# A nanobody against an iron-sulfur cluster biosynthesis family protein

The starting design is a 118-residue nanobody (VHH) that sits across strands and adjoining loops of its target, an iron-sulfur cluster biosynthesis family protein from Bacillales.

Target: MQAHERLITILRSAILSNVRKGRFLIGGVERDFDVFGTEILGNIIRVKFYLDEFEGPVTHASLLDHDYVMLVSGNVNFSKEDDGFMYVFDVPVISGEVVKP

Starting design: QVQLVETGGGLVQAGGSLRLSCATSGFTFSKKAMGWYRQAPGKERELVASIISGGTTEYADSVKGRFTISRDNAKNTISLEMNSLKPDDTAVYYCNIVGDVEYIRKNWGQGTQVTVSS

Modelled complex:
Amino acid sequence: MQAHERLITILRSAILSNVRKGRFLIGGVERDFDVFGTEILGNIIRVKFYLDEFEGPVTHASLLDHDYVMLVSGNVNFSKEDDGFMYVFDVPVISGEVVKP
Amino acid sequence: QVQLVETGGGLVQAGGSLRLSCATSGFTFSKKAMGWYRQAPGKERELVASIISGGTTEYADSVKGRFTISRDNAKNTISLEMNSLKPDDTAVYYCNIVGDVEYIRKNWGQGTQVTVSS
């Protein structure tokens, strides 16, 4: 069973309509940022955040919906310097295809 | 003290054009990503265009190809050129920093009303 392009379009729209905030653990403190922009790259939705404040080690990043519920999250390991920094989440749009092991 | 002053709104016929301007002070403008937000009655405020110091821009799908954001780092201003206006573009337009949520929440200006008649 194979997902058609119409279904992929619906899934993209649903993801885009729900993404609202990025939450980053910077120097041990949770900091929330607004979405700077989004980009559709085939079956990937790119969500960009401009980290304009704070310095220190960044150890966790998560993408939140309008209710502040995590949609995507993970441990990261980089240092945020004083300059602004564009952080990017690439969210894959997964087809409803049934795949055998 | 952060100040954000929006100007250039008005009443315009559908298909028309307007250019909004935003004067800023009280922060390091060249360090910040800037954006235009809008809020129609009964709706949440939404980001429609954003720009970083280096000129990279982003647009909401509903305004792509019709709106152009620009910035003048020497004058600490941003602008929004709005073309092919539709009644659905009717809203109060605000400029602000696009970044840390706590910083944004504290510093909204009065906005400038854009009304697009059919």

Numbering is sequential along each chain and follows no antibody scheme. Binder residues A33, S50, I52, E58 and V98 gather around target F36. In CDR3, G99 and V101 form main-chain hydrogen bonds with target D34 and D32. Salt bridges join binder K31 to target D82, binder K32 to target D52 and E53, and binder E58 to target K48.

All structures and binding outcomes here are computed predictions, with no affinity measurements behind them. Each variant is made from the best design so far, called the reference, and compared with it.

## CDR1 and CDR2

The predicted effect of K31N on binding is detrimental. In the reference, this CDR1 lysine pairs with D82 in a target loop, a salt bridge that the shorter, neutral asparagine cannot make. Losing it may explain the result, but the variant cannot be placed reliably on the target, so its contacts are unknown. K31 stays.

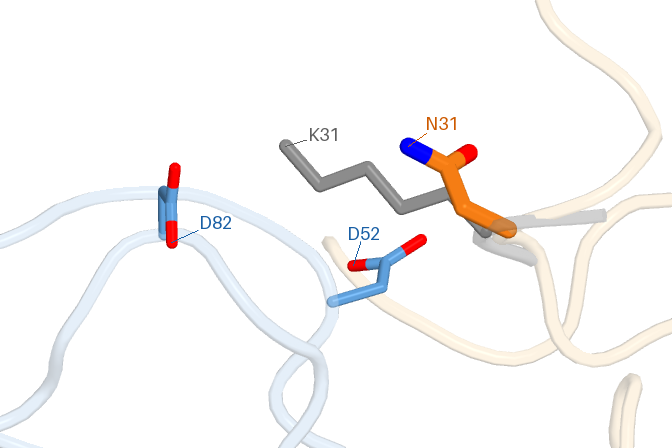
K31N near target D52 and D82, with the old side chain in gray, the new one in orange and target residues in blue. Only one of the repeated predictions is pictured each time, with dashes for its possible hydrogen bonds; the discussion ignores those that don't recur across predictions.

Relative to the reference, I51L seems to favor complex formation in the model. Isoleucine and leucine alike only graze target F36 from this CDR2 position, so the contacts do not explain the gain. Moving the side-chain branch may help settle the neighboring binder residues S50 and I52. L51 is carried forward.

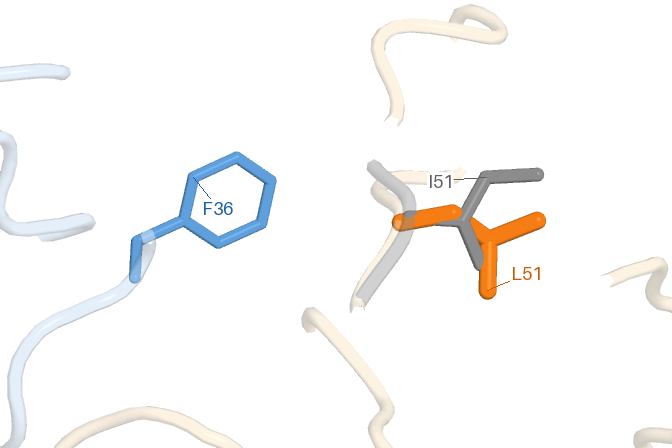
I51L beside target F36.

## CDR3 and the surroundings of target F36

Engagement of the target by the D100Y variant is predicted to intensify. The tyrosine keeps the aspartate's contacts with target F33 and F54 and its backbone hydrogen bond to target D52, and it also lies against target R31 and hydrogen-bonds to it. Further hydrogen bonds appear from binder K32 to the target D52 backbone and from binder Y103 to target E53. An aromatic ring plausibly suits two phenylalanines and an arginine better than a small carboxylate does. Y100 joins the reference.

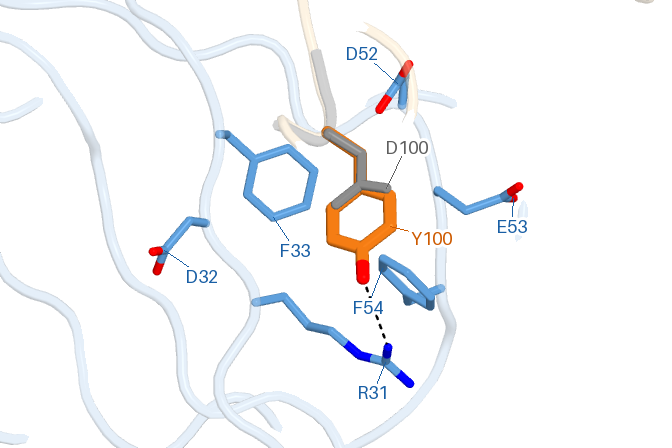
D100Y among target R31, F33, D52 and F54.

If S50R were made, binding would be expected to suffer. The CDR2 arginine, like the serine, touches target F36 and hydrogen-bonds to its backbone. The losses are in the binder framework, where Y37 gives up a hydrogen bond to target D34 and E44 a salt bridge with target R20. Accommodating the long side chain may shift how the nanobody sits. S50 is retained.

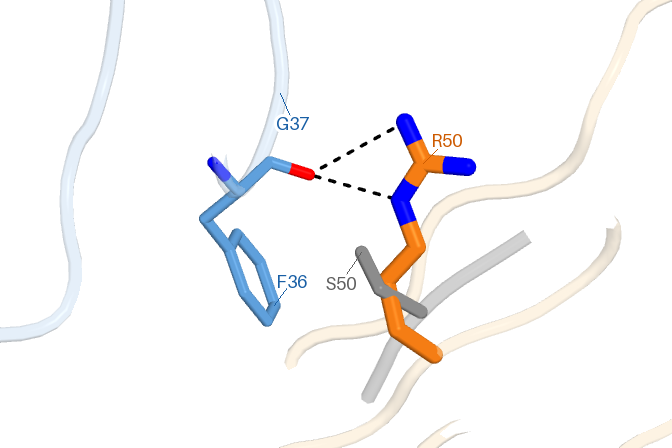
S50R next to target F36 and G37.

Introduced into the binder, G99H gives a predicted affinity that is severely compromised. The glycine pairs its main chain with that of target D34, whereas the histidine variant has no dependable modelled placement. Such a close approach probably leaves little room for a ring, or needs a backbone shape that favors glycine. The reference keeps G99.

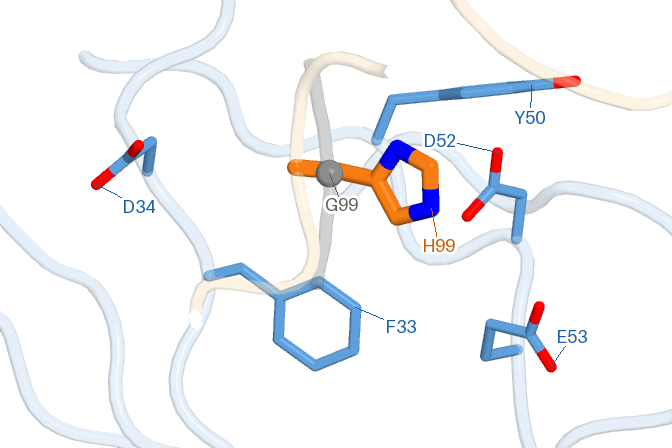
G99H with target F33, D34, Y50, D52 and E53.

Computed affinity for the target after Y100R is reduced. Arginine still contacts target F33 and F54 and gains a salt bridge with target E53, but it puts a positive charge beside target R31, where the ring rested. Binder Y103 lets go of target E53, and binder K32 loses its hydrogen bond to the target D52 backbone. Repulsion and these losses apparently outweigh the new ion pair, and Y100 stays.

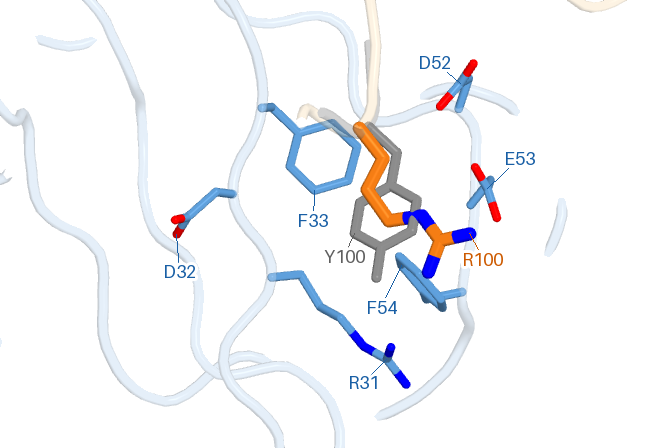
Y100R among target R31, F33, E53 and F54.

The combined effect of E58R/V101L on modelled binding is unfavorable. In CDR2, R58 remains against target F36 and G37, but the charge reversal removes the salt bridge with target K48. In CDR3, L101 keeps the valine's contacts and also reaches target D34. Binder Y100 picks up target E53, while binder K32 loses its hydrogen bond to the target D52 backbone. The broken salt bridge is a reasonable suspect, though neither change is tested alone. Neither is kept.

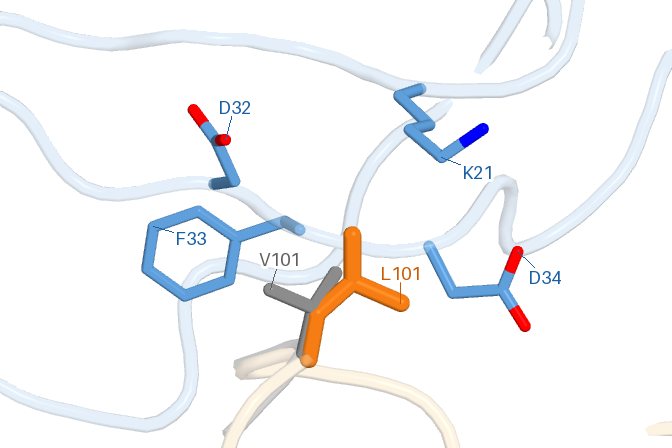
V101L beside target K21, D32, F33 and D34.

## The CDR3 and CDR2 edges

Compared with the reference, I104Y is predicted to leave complex formation about the same. The isoleucine rests against target D34, while the tyrosine instead hydrogen-bonds to target E53, which binder Y100 now also touches. This looks like an even trade of contacts, and the change is not adopted.

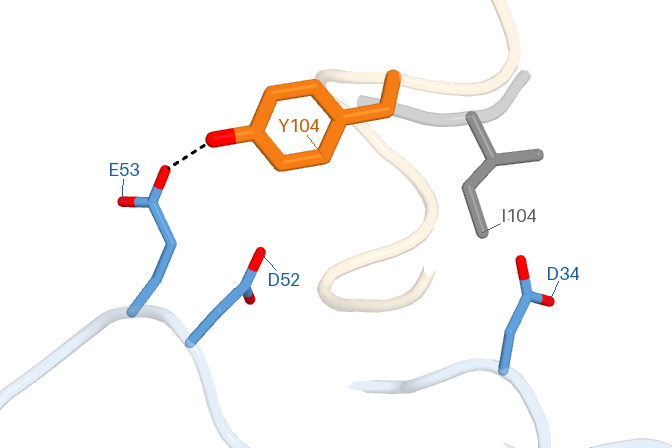
I104Y near target D34, D52 and E53.

With I104G/K106N, computed engagement of the target strengthens. Glycine gives up the contact with target D34, and position 106 has no persistent target partner as either lysine or asparagine. Binder Y103 gains contact with target D52, while binder Y37 loses its hydrogen bond to target D34. The contacts offer no clear explanation, although CDR3 may settle more comfortably. The two changes cannot be credited separately, and both enter the reference.

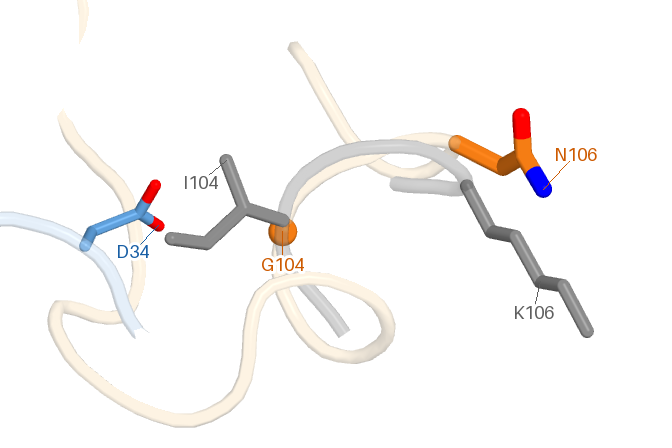
I104G/K106N with target D34.

Were T57A made, predicted binding would be essentially untouched. Neither threonine nor alanine holds a lasting contact with the target from this CDR2 position. The adjacent binder T56 slips off target F36 at no evident cost. The reference keeps T57.

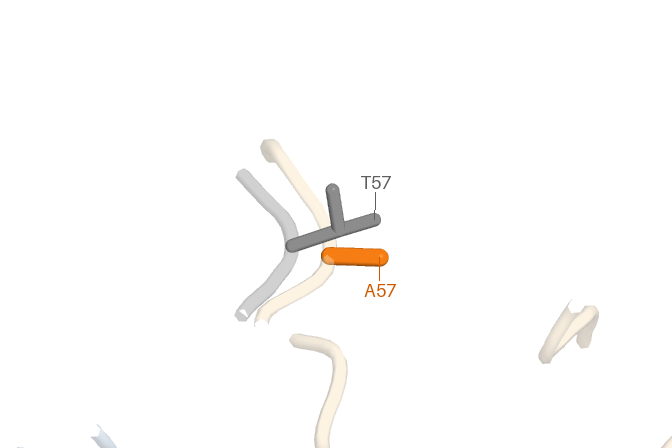
T57A, with no target residue close enough to be drawn.

Introducing T57A/V101I gives a computed affinity that is roughly conserved. Position 57 again has no steady partner, and binder T56 again leaves target F36. I101 reproduces the valine's contacts with target K21, D32 and F33, including the main-chain hydrogen bond to D32. Both side chains are beta-branched and suit an extended backbone, which may explain the tolerance. Neither change is carried forward.

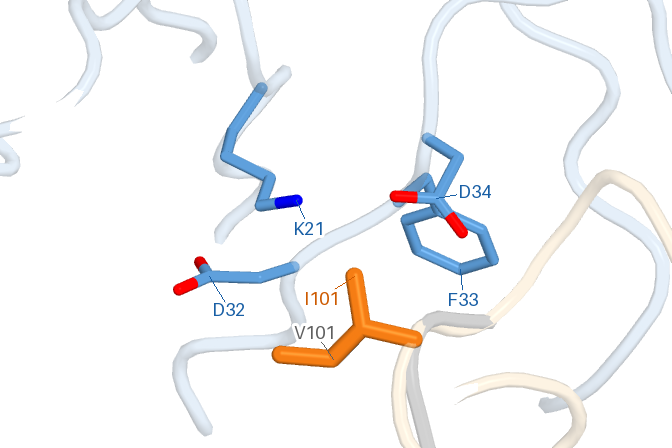
V101I beside target K21, D32, F33 and D34.

## The target's aromatic patches and their margins

After Y100S, predicted affinity for the target is lower. Serine contacts target F33, E53 and F54 and keeps the backbone hydrogen bond to target D52, but it does not reach target R31. Target D52 loses both its backbone hydrogen bond with binder K32 and its contact with binder Y103. The salt bridge from binder K31 to target D82, absent from the current reference, returns but apparently cannot make up for the missing ring. Y100 remains.

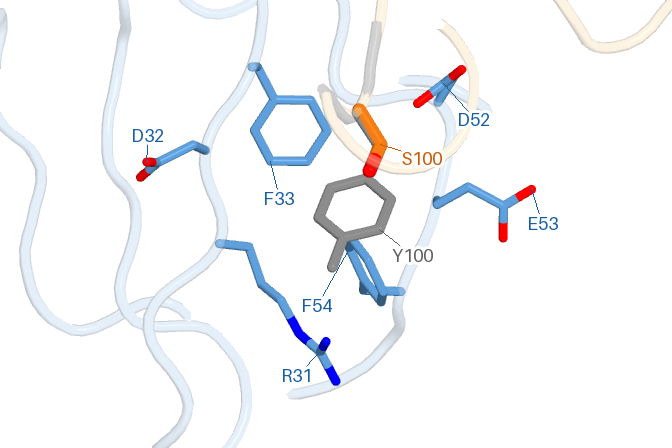
Y100S among target R31, F33, E53 and F54.

The modelled effect of A33V on binding is strongly detrimental. Like the alanine, this CDR1 valine sits against target F36 and Y50, but the neighboring binder K32 loses its salt bridge, hydrogen bond and packing with target D52. New contacts from binder D61 to target I40 and from binder V101 to target D34 do not compensate. The extra methyl groups probably crowd a tight site and displace CDR1. A33 is kept.

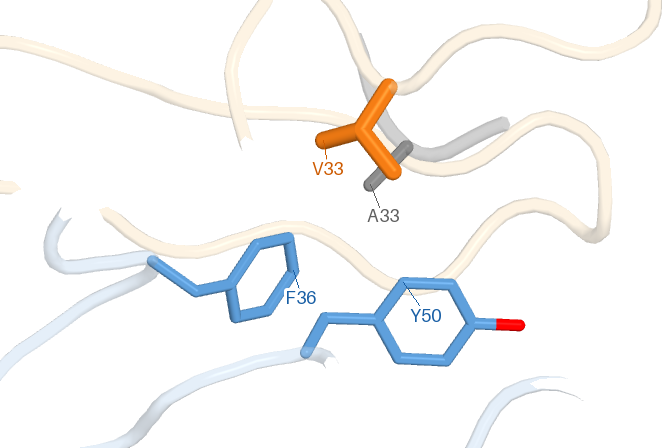
A33V against target F36 and Y50.

Relative to the reference, Y100F seems to leave predicted complex formation unaffected. Phenylalanine makes the same contacts with target R31, F33 and F54 and the same backbone hydrogen bond to target D52. The tyrosine's earlier hydrogen bond to target R31 is already missing from this reference, which also suggests that the ring matters more than the hydroxyl. The reference keeps its tyrosine.

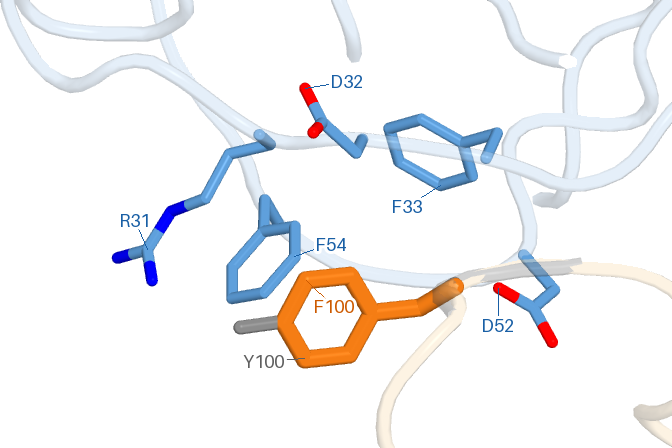
Y100F among target R31, F33, D52 and F54.

Engagement of the target by the L51I/Y100D variant is computed to wane sharply. Both positions return to their starting residues: I51 still only brushes target F36, and D100 gives up the contact with target R31. Binder K32 loses its hydrogen bond to the target D52 backbone, binder Y103 leaves target D52, and binder T56 leaves target F36. The drop agrees with the earlier separate gains from L51 and Y100, though it cannot be divided between them. Both stay in the reference.

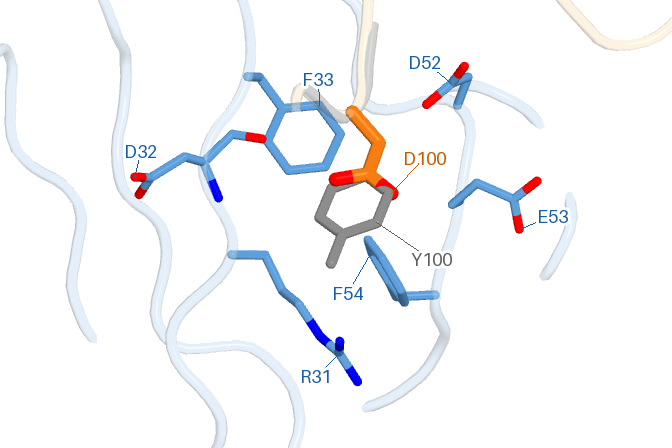
Y100D among target R31, F33, D52 and F54.

If T57A/E102S were made, binding would be expected to stay much as it is. Neither position holds the target steadily, before or after. Binder Y100 gains contact with target E53, while the same K32, T56 and Y103 interactions disappear as in the previous variant. Those losses alone therefore seem insufficient to weaken predicted binding. The reference is unchanged.

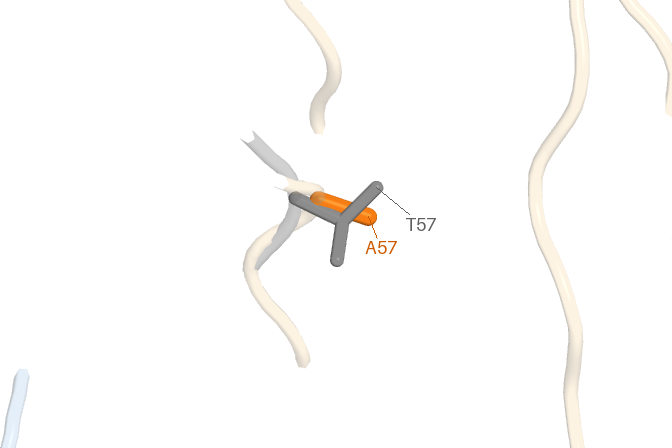
The T57A change, with no target residue near enough to show.

## The whole interface

The best design carries I51L/D100Y/I104G/K106N. It is predicted to bind far better than the starting design, and its interface is modelled with confidence.

Final design: QVQLVETGGGLVQAGGSLRLSCATSGFTFSKKAMGWYRQAPGKERELVASLISGGTTEYADSVKGRFTISRDNAKNTISLEMNSLKPDDTAVYYCNIVGYVEYGRNNWGQGTQVTVSS

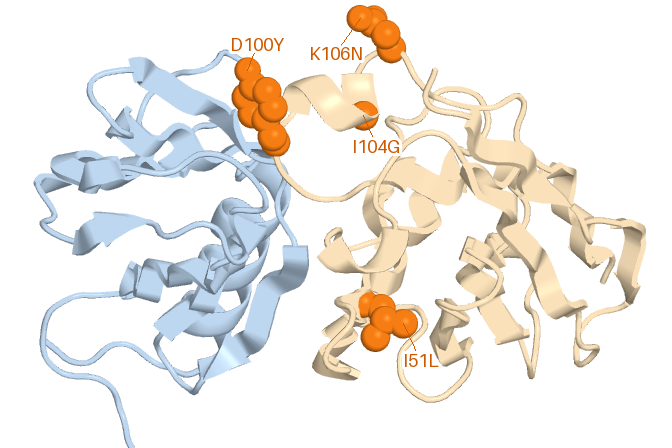
The final complex, with the target in pale blue, the binder in pale orange and side chains that differ from the start as orange spheres.

The predictions favor a binder that surrounds target F36, here with A33, L47, S50, I52, T56, E58 and V98, and keeps positions 33 and 50 small. In CDR3 they favor glycine at 99 and valine or isoleucine at 101 for main-chain pairing with target D34 and D32. Between them, tyrosine or phenylalanine at 100 covers target R31, F33 and F54.

Around this core, the favored design matches charges: binder K32 with target D52 and E53, binder E58 with target K48, and binder E44 with target R20. Binder Y103 also lies against target D52 and E53. Leucine at 51, the G104/N106 pair and lysine over asparagine at 31 are preferred too, for reasons the final contacts leave unclear, while A57 and S102 are tolerated.

The predictions argue most strongly against added bulk at binder positions 33 and 99. They also disfavor arginine at 50, a charged or small polar residue at 100, and charge reversal at 58 combined with leucine at 101.